Tuning an antibody Fv against a Streptomyces carrier domain-containing protein

Our target was a carrier domain-containing protein from Streptomyces.

Target sequence: MERSTASEPPTLDELREAVAGLLGTTPEDIPVDGNLLQLGVDSICVMRLVNGWRRAGLRVSSRELFAEPTLLAWHRHLDALGHDTSGEARR

Starting Fv, numbered sequentially along each chain: VH: EVQLVESGGNLVQPGGSLRLSCEVSGFTVSSYEMSWVRQAPGQGLEWLSIIAVLGITKYAESVKDRFTISRPDSKNTLYLQMNSLRAEDTGTYFCARMIISLRNANEVWGQGTTVTVSS VL: DIQMTQSPSSLSASVGDRVTITCQASQDVIFLLNWYQQKPGKAPKLLIYGADILHTGVSSKFSGSGSGTHFTLTISSLQPEDIATYYCQQLFSYPWSFGGGTKVEIK

Computed backbone of the complex, before any changes:
Amino acid sequence: MERSTASEPPTLDELREAVAGLLGTTPEDIPVDGNLLQLGVDSICVMRLVNGWRRAGLRVSSRELFAEPTLLAWHRHLDALGHDTSGEARR
Amino acid sequence: EVQLVESGGNLVQPGGSLRLSCEVSGFTVSSYEMSWVRQAPGQGLEWLSIIAVLGITKYAESVKDRFTISRPDSKNTLYLQMNSLRAEDTGTYFCARMIISLRNANEVWGQGTTVTVSS
Amino acid sequence: DIQMTQSPSSLSASVGDRVTITCQASQDVIFLLNWYQQKPGKAPKLLIYGADILHTGVSSKFSGSGSGTHFTLTISSLQPEDIATYYCQQLFSYPWSFGGGTKVEIK
């Protein structure tokens, strides 16, 4: 089970699949270093992802996701938050 | 040089249809998110629709199910098909190319084409 | 839907004056707020995007500030070429609504 606890951040492949699902396309259409805003990710897509990750205990900032809108940058940000999680209640 | 030129605006009766064209030069239309914005005479700007690079479309509620944005790959042109036109659809219609930036915006605008819906 | 309220709806100022236009969002739009200038009979022109980023080629007399629900556009020294209507637009949530505009004139 690669996804085990509520605090476990998504893998890059899981991010790619989540974004593809929101856009109604396949993961192969989303390059990991591509500009997600150009591909169709908008604030509603971002907030849906953020809300899901916050429910899983990751303290995600939408501002940080908009700062670098690539899967690689999002993965780095989320991975860093997963290591910083101290067992606080989900938000 | 980047340019957008709208055309197809005309006088039409209520219930009629029009197709607006936005011919672009200096870039490939499918490489950018593109939008339509309108302005009624003497009024402010109203966002109508976008088409994203991957083909996802969104519409303002006032035009949903009546207007269709499209960009056939073979023509390097953005279209707005407008059906079931109403008097409140009267105005100047602008196409715009969205900026490639982390903070989105209508970066490059055409000069507009005028639609009049009148009996 | 997010309503954008601009104030004032119109203003008159003297050449050289500092002009401030405000835009209030009905919901938090973080920094996804743009400013446009539209001269009579012309297409809108992007001035500021992302609340405070000056678009390439736009005069540095224009500046934007704010976040959340309250935003301002400032013209540091009003000149005759700045006579126009100014619009804000949020791009946080569809529909990407514009404010009602602020018409700027010279006394």

Every structure and binding outcome here was predicted by computer, and none was measured.

Round 1. With VH V53→D included, the binder was predicted to fall far below the parent sequence, our starting design. The valine, in CDR-H2, had rested against target Q38 and L39, with a hydrogen bond joining its backbone to that of Q38. With aspartate, the model found no reliable placement. Burying a charge in a nonpolar contact was plausibly too costly, and the valine stayed.

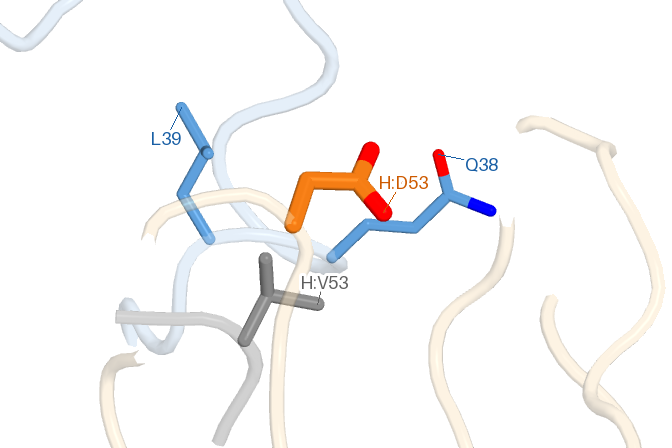
VH V53→D beside target Q38 and L39, with the old side chain in gray, the new one in orange and target residues in blue. Dashes in these pictures mark polar contacts in a single prediction; only those that persist from model to model count as bonds in the text.

Round 2. The VH A52→V mutation reduced predicted affinity and was dropped. This alanine, next door in CDR-H2, had only grazed target L39 and G40. The mutant gave no trustworthy structure to inspect, so we could only infer that a branched side chain was too bulky here.

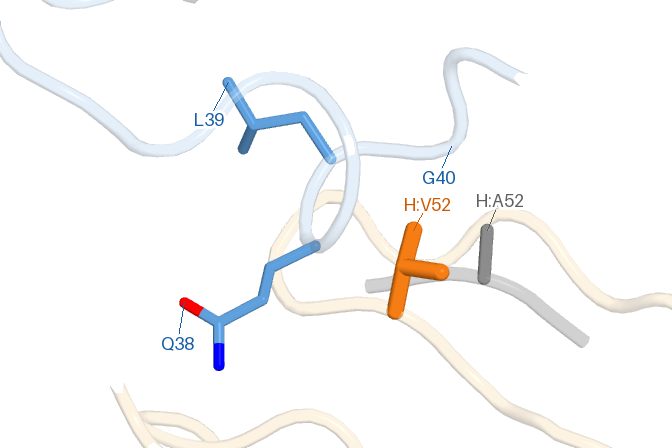
VH A52→V with target Q38, L39 and G40.

Round 3. VH I56→Y probably impaired binding, according to the model. The isoleucine had given CDR-H2 a hydrophobic contact with target L23, whereas the tyrosine variant could not be placed with confidence. A long aromatic side chain with a polar tip may have fitted that leucine less well. The isoleucine remained.

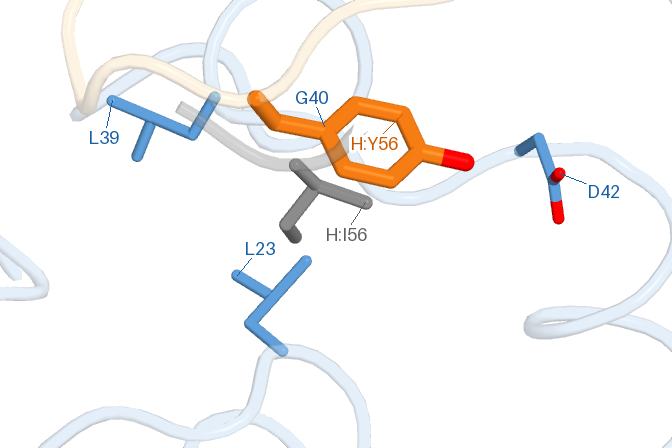
VH I56→Y with target L23, L39, G40 and D42.

Round 4. As long as it carried VL I30→H, the binder was expected to underperform the parent sequence. The isoleucine, in CDR-L1, had leaned on target F66, and histidine left the binding geometry uncertain. That suggested a preference for a nonpolar side chain, and the mutation was discarded.

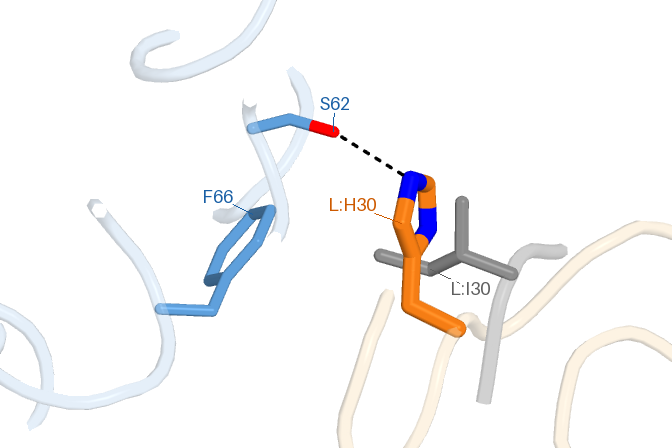
VL I30→H with target S62 and F66.

Round 5. The VL Y94→W mutation was about neutral for predicted affinity. The tyrosine, in CDR-L3, had hydrogen-bonded to target D42 and lain against both D42 and I44. Tryptophan kept only the packing with D42, so the hydrogen bond apparently mattered little. The parent sequence kept its tyrosine.

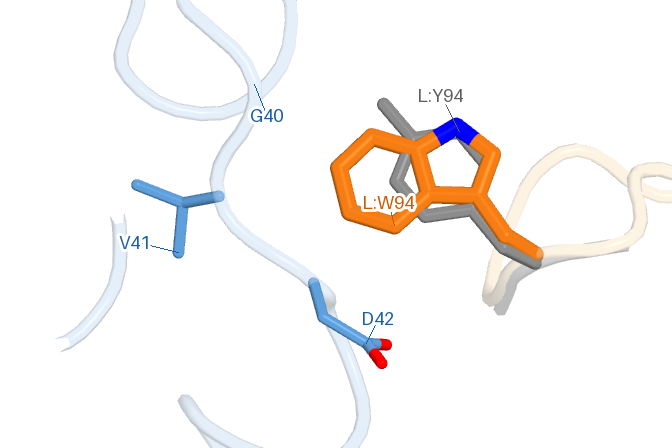
VL Y94→W with target G40, V41 and D42, the old binder laid onto the new pose.

Round 6. VH S101→T probably improved binding, by the model's estimate, and it entered the parent sequence. The serine, in CDR-H3, had just brushed target L37, while threonine made a backbone hydrogen bond to target N35. Elsewhere, VH E33 gained packing and a backbone hydrogen bond with target Q38, and VL D28 formed a salt bridge with target R63. Threonine's branching restricts the backbone, which may have helped to position the loop.

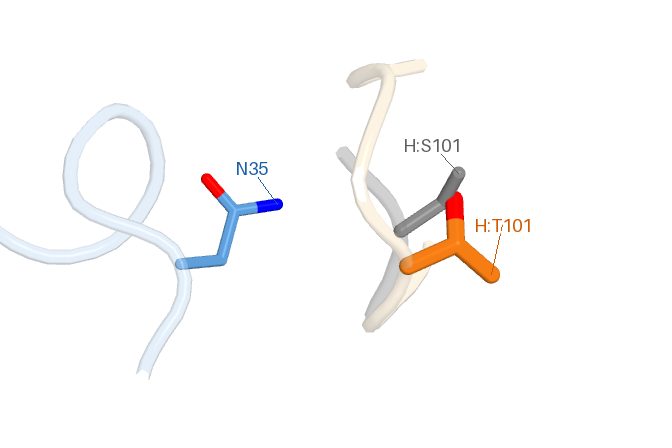
VH S101→T with target N35, the old binder laid onto the new pose.

Round 7. With VH R103→G included, the binder was predicted to outbind the parent sequence by a wide margin, and the mutation was carried forward. This CDR-H3 arginine had sat near the like-charged target R63 in the starting design, though by now it only skimmed target N35. Glycine itself scarcely reached target F66, but the pose shifted. VH L54 gained a hydrogen bond between its backbone and that of target L39, while VH I100 and L102 settled against target L37 and R63, respectively. The price was the VL D28 salt bridge and the backbone hydrogen bonds from VH I99 and T101 to target Q38 and N35. Removing a long side chain seemed to let its neighbors fit better.

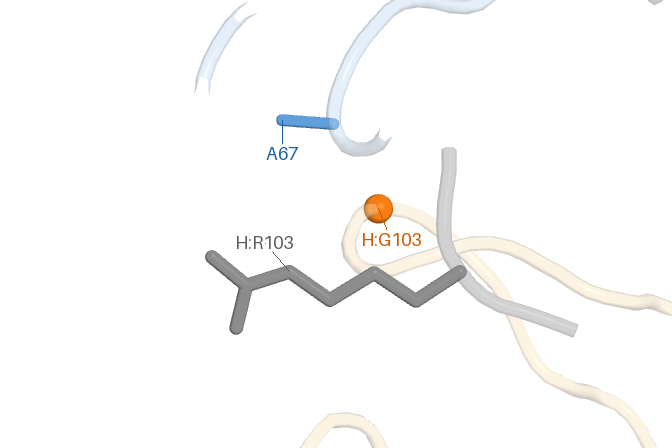
VH R103→G with target A67, the old binder laid onto the new pose.

Round 8. The VH E33→Q mutation left computed affinity about where it was and was not adopted. At this CDR-H1 position, both residues made a backbone hydrogen bond to target Q38. Glutamine gave up packing against Q38 and added a hydrogen bond to the backbone of target L37, apparently an even trade.

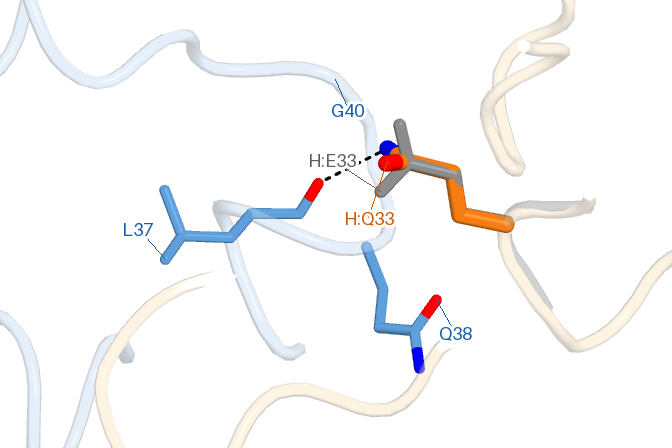
VH E33→Q with target L37, Q38 and G40.

Round 9. VH G103→L probably impaired binding severely, as modelled. Leucine made real contact with target F66 and A67, where glycine had hardly made any, and VH E33 and L102 picked up packing too. But VH E33 and V53 both lost their backbone hydrogen bonds to target Q38. Extra bulk in CDR-H3 appeared to cost more at Q38 than it gained locally, and glycine stayed.

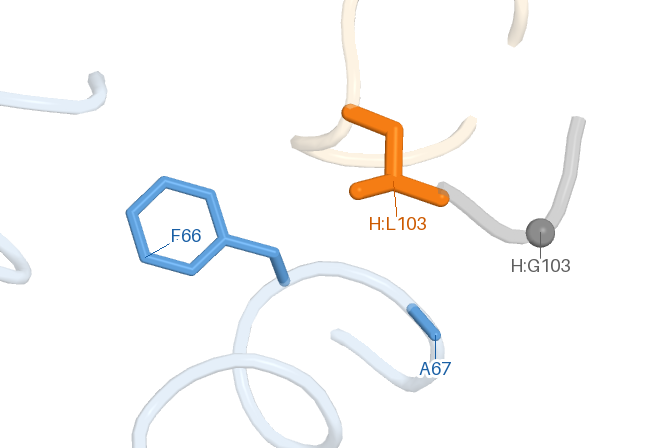
VH G103→L with target F66 and A67, the old binder laid onto the new pose.

Round 10. With VH A52→S in place, the binder was expected to track the parent sequence closely. Alanine had lightly touched target Q38, L39 and G40. Serine nestled against L39 and hydrogen-bonded to its backbone, but VH L54 lost its own bond to that backbone. A small side chain seemed to fit, with one bond replacing another. Alanine was retained.

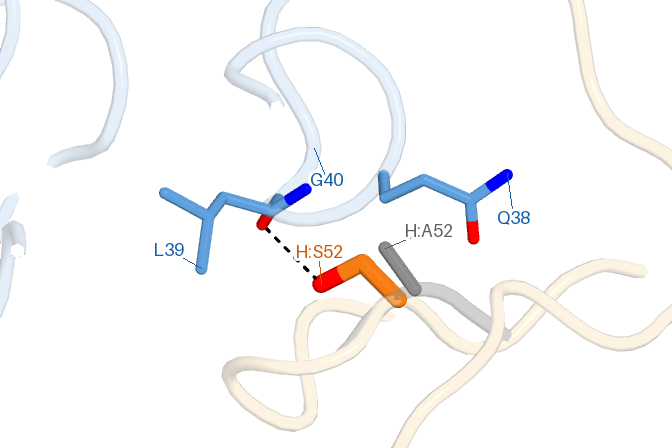
VH A52→S with target Q38, L39 and G40.

Round 11. The VH V53→F mutation sharply reduced predicted affinity and was rejected. Valine's backbone bond to target Q38 and its packing with Q38 and L39 gave way to a glancing contact with Q38. VH E33 and M98 also lost backbone hydrogen bonds to Q38, as did VH L54 to L39. Taken with the aspartate result, this suggested that the site needed a side chain both nonpolar and compact.

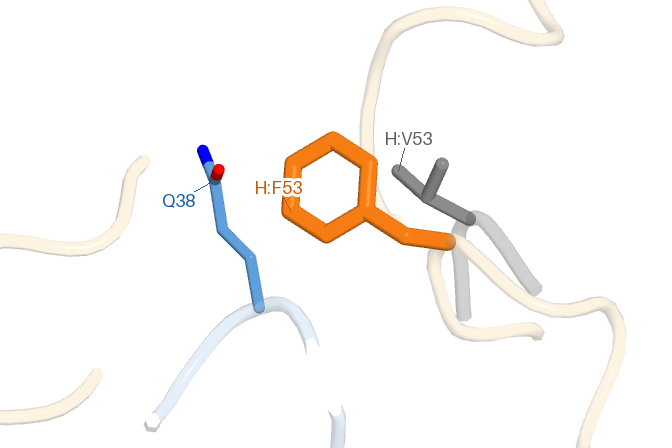
VH V53→F with target Q38, the old binder laid onto the new pose.

Round 12. VL F31→L probably weakened binding a great deal, the model indicated. The CDR-L1 phenylalanine had spanned target S62, R63 and F66, whereas leucine held no consistent contact. The pose moved, and both the VL D52 salt bridge to target R63 and the VL L91 backbone hydrogen bond to target S43 disappeared. A flat ring can lie against arginine and phenylalanine, which may explain why hydrophobicity alone fell short. The ring stayed.

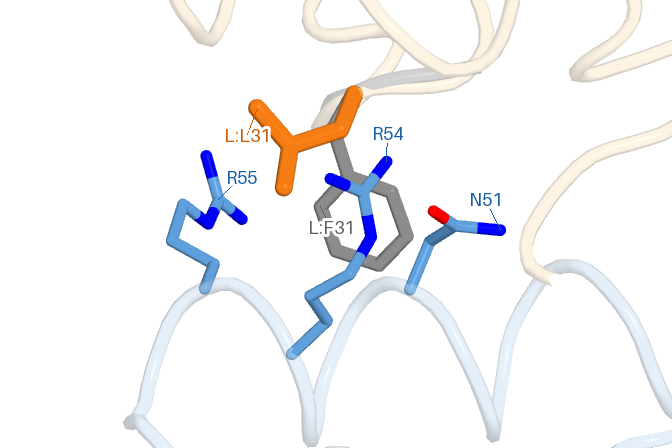
VL F31→L with target N51, R54 and R55, the old binder laid onto the new pose.

Round 13. As long as VH I100→N was included, the binder was predicted to outbind the parent sequence, so this mutation was kept. The CDR-H3 isoleucine had rested on target L37. Asparagine preserved that contact, added packing with target Q38 and made a backbone hydrogen bond to target N35. VH T101 also gained a bond to the backbone of target A67, although VH E33 and M98 lost their hold on Q38. An amide plausibly suited a patch with two amides of its own.

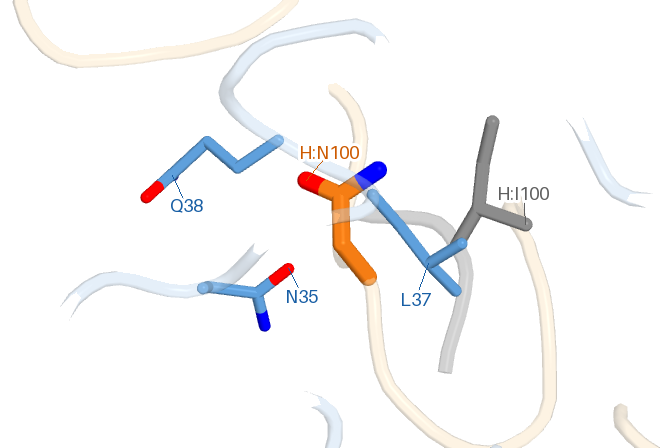
VH I100→N with target N35, L37 and Q38.

Round 14. The VL Y94→R mutation was roughly neutral with respect to modelled affinity and was left out. Tyrosine by now only grazed target D42, while arginine engaged it through a salt bridge, a backbone hydrogen bond and packing. VL I30 and F92 gained contacts too. However, VH L54, I56 and T101 lost interactions with target L39, G40 and A67, respectively, so gains in VL may have been offset in VH.

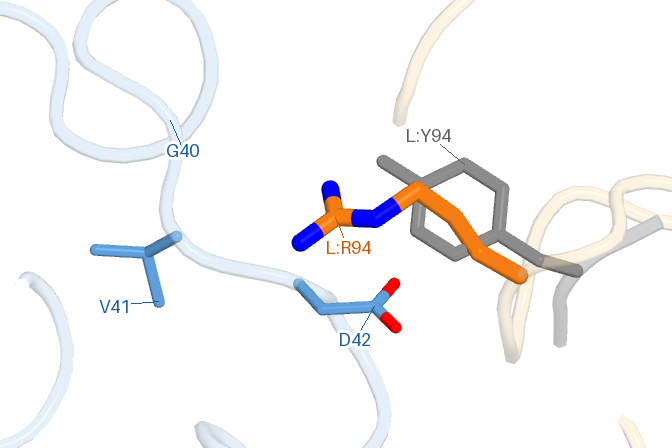
VL Y94→R with target G40, V41 and D42.

Round 15. VL G50→D probably did great harm to binding, by the model's account, and glycine remained. This CDR-L2 glycine had been just within reach of target R63, yet aspartate formed no salt bridge or other lasting contact. VH N100, T101 and L102 lost interactions with target L37, A67 and R63, respectively, while other VH residues regained contact with target Q38. Perhaps there was no room for the added side chain without disturbing CDR-H3.

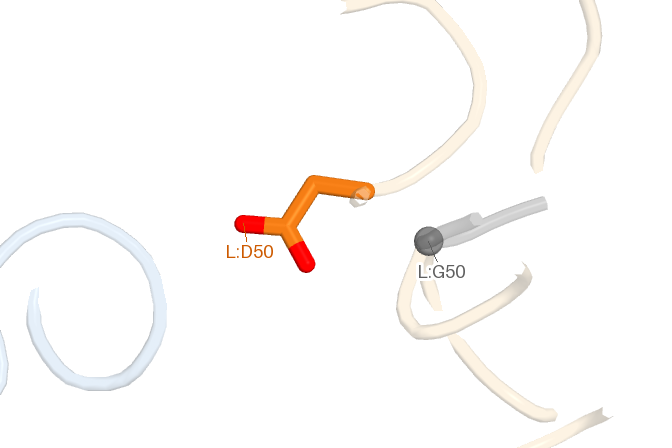
VL G50→D, with no target residue close enough to be drawn.

Round 16. With VH G103→W included, the binder was expected to trail far behind the parent sequence. Glycine had only brushed target L37 and F66. Tryptophan pressed against F66 and A67, and VH L102 and VL F92 added contacts, but VH V53 and L54 lost their backbone bonds to target Q38 and L39. As with leucine, bulk here seemed to loosen the grip of CDR-H2. Glycine again stayed.

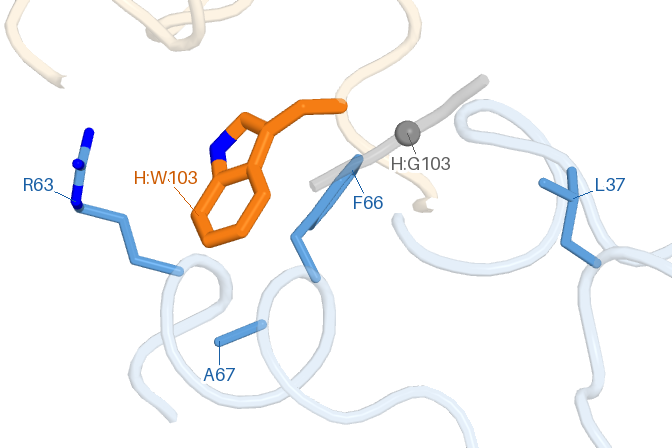
VH G103→W with target L37, R63, F66 and A67.

Round 17. The VL I30→T mutation reduced predicted affinity and was not kept. Isoleucine now lay against target M47, whereas threonine had no stable contact with the target. A new hydrogen bond from VH N100 to target Q38 evidently did not compensate. Like histidine, threonine may have been too polar for this position.

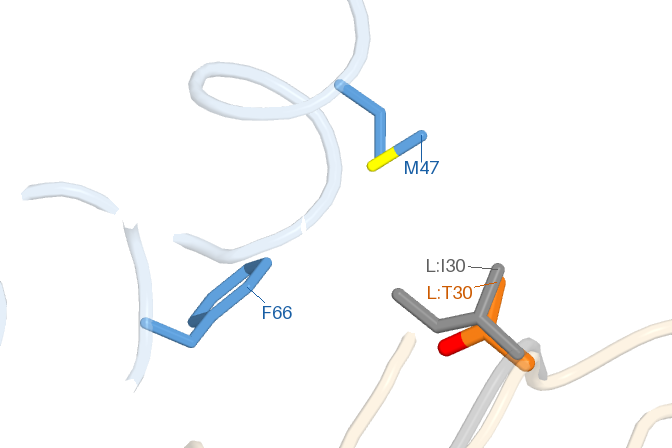
VL I30→T with target M47 and F66.

The best design overall therefore carried VH I100→N + S101→T + R103→G, all in CDR-H3. It was predicted to bind far better than the starting design, and its interface was modelled with confidence.

Final sequence: VH: EVQLVESGGNLVQPGGSLRLSCEVSGFTVSSYEMSWVRQAPGQGLEWLSIIAVLGITKYAESVKDRFTISRPDSKNTLYLQMNSLRAEDTGTYFCARMINTLGNANEVWGQGTTVTVSS VL: DIQMTQSPSSLSASVGDRVTITCQASQDVIFLLNWYQQKPGKAPKLLIYGADILHTGVSSKFSGSGSGTHFTLTISSLQPEDIATYYCQQLFSYPWSFGGGTKVEIK

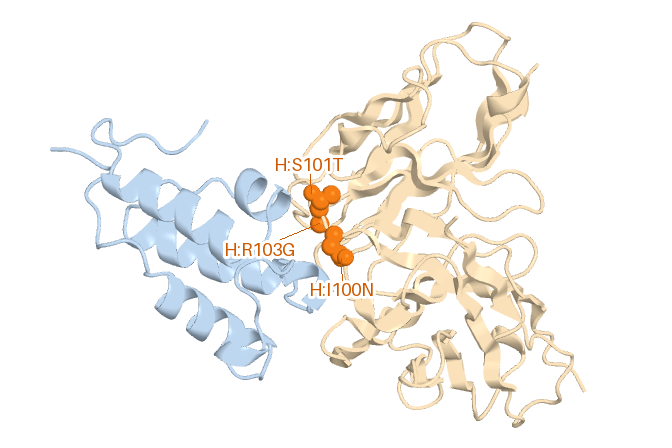
The whole final complex, with the target in pale blue, the binder in pale orange and the side chains that differ from the start as orange spheres.

So what did this target want from a binder? The predictions favored a CDR-H2 that met target Q38 and L39 backbone to backbone through VH V53 and L54. That went with a small residue at VH 52, a compact nonpolar one at VH 53, and the aliphatic VH I56 against target L23. In CDR-H3, they favored asparagine at VH 100 beside target N35, L37 and Q38, threonine at VH 101 and glycine at VH 103, with VH L102 lying across target R63, F66 and A67.

In VL, they favored a hydrophobic residue at 30 near target M47 and F66, the aromatic ring at 31 against target S62, R63 and F66, and glycine at 50. VL D52 paired with target R63, VL L32 met target F66, and VL F92 covered target I44 and M47, though none of these three was varied. VH 33 and VL 94 tolerated the mutations tried without benefiting.

The predictions disfavored large side chains at VH 103, aspartate at VH 53 or VL 50, aromatic replacements at VH 53 or 56, and polar residues at VL 30. Above all, a new local contact was no guarantee of better predicted binding when the backbone hydrogen bonds to target Q38 and L39 were lost in exchange.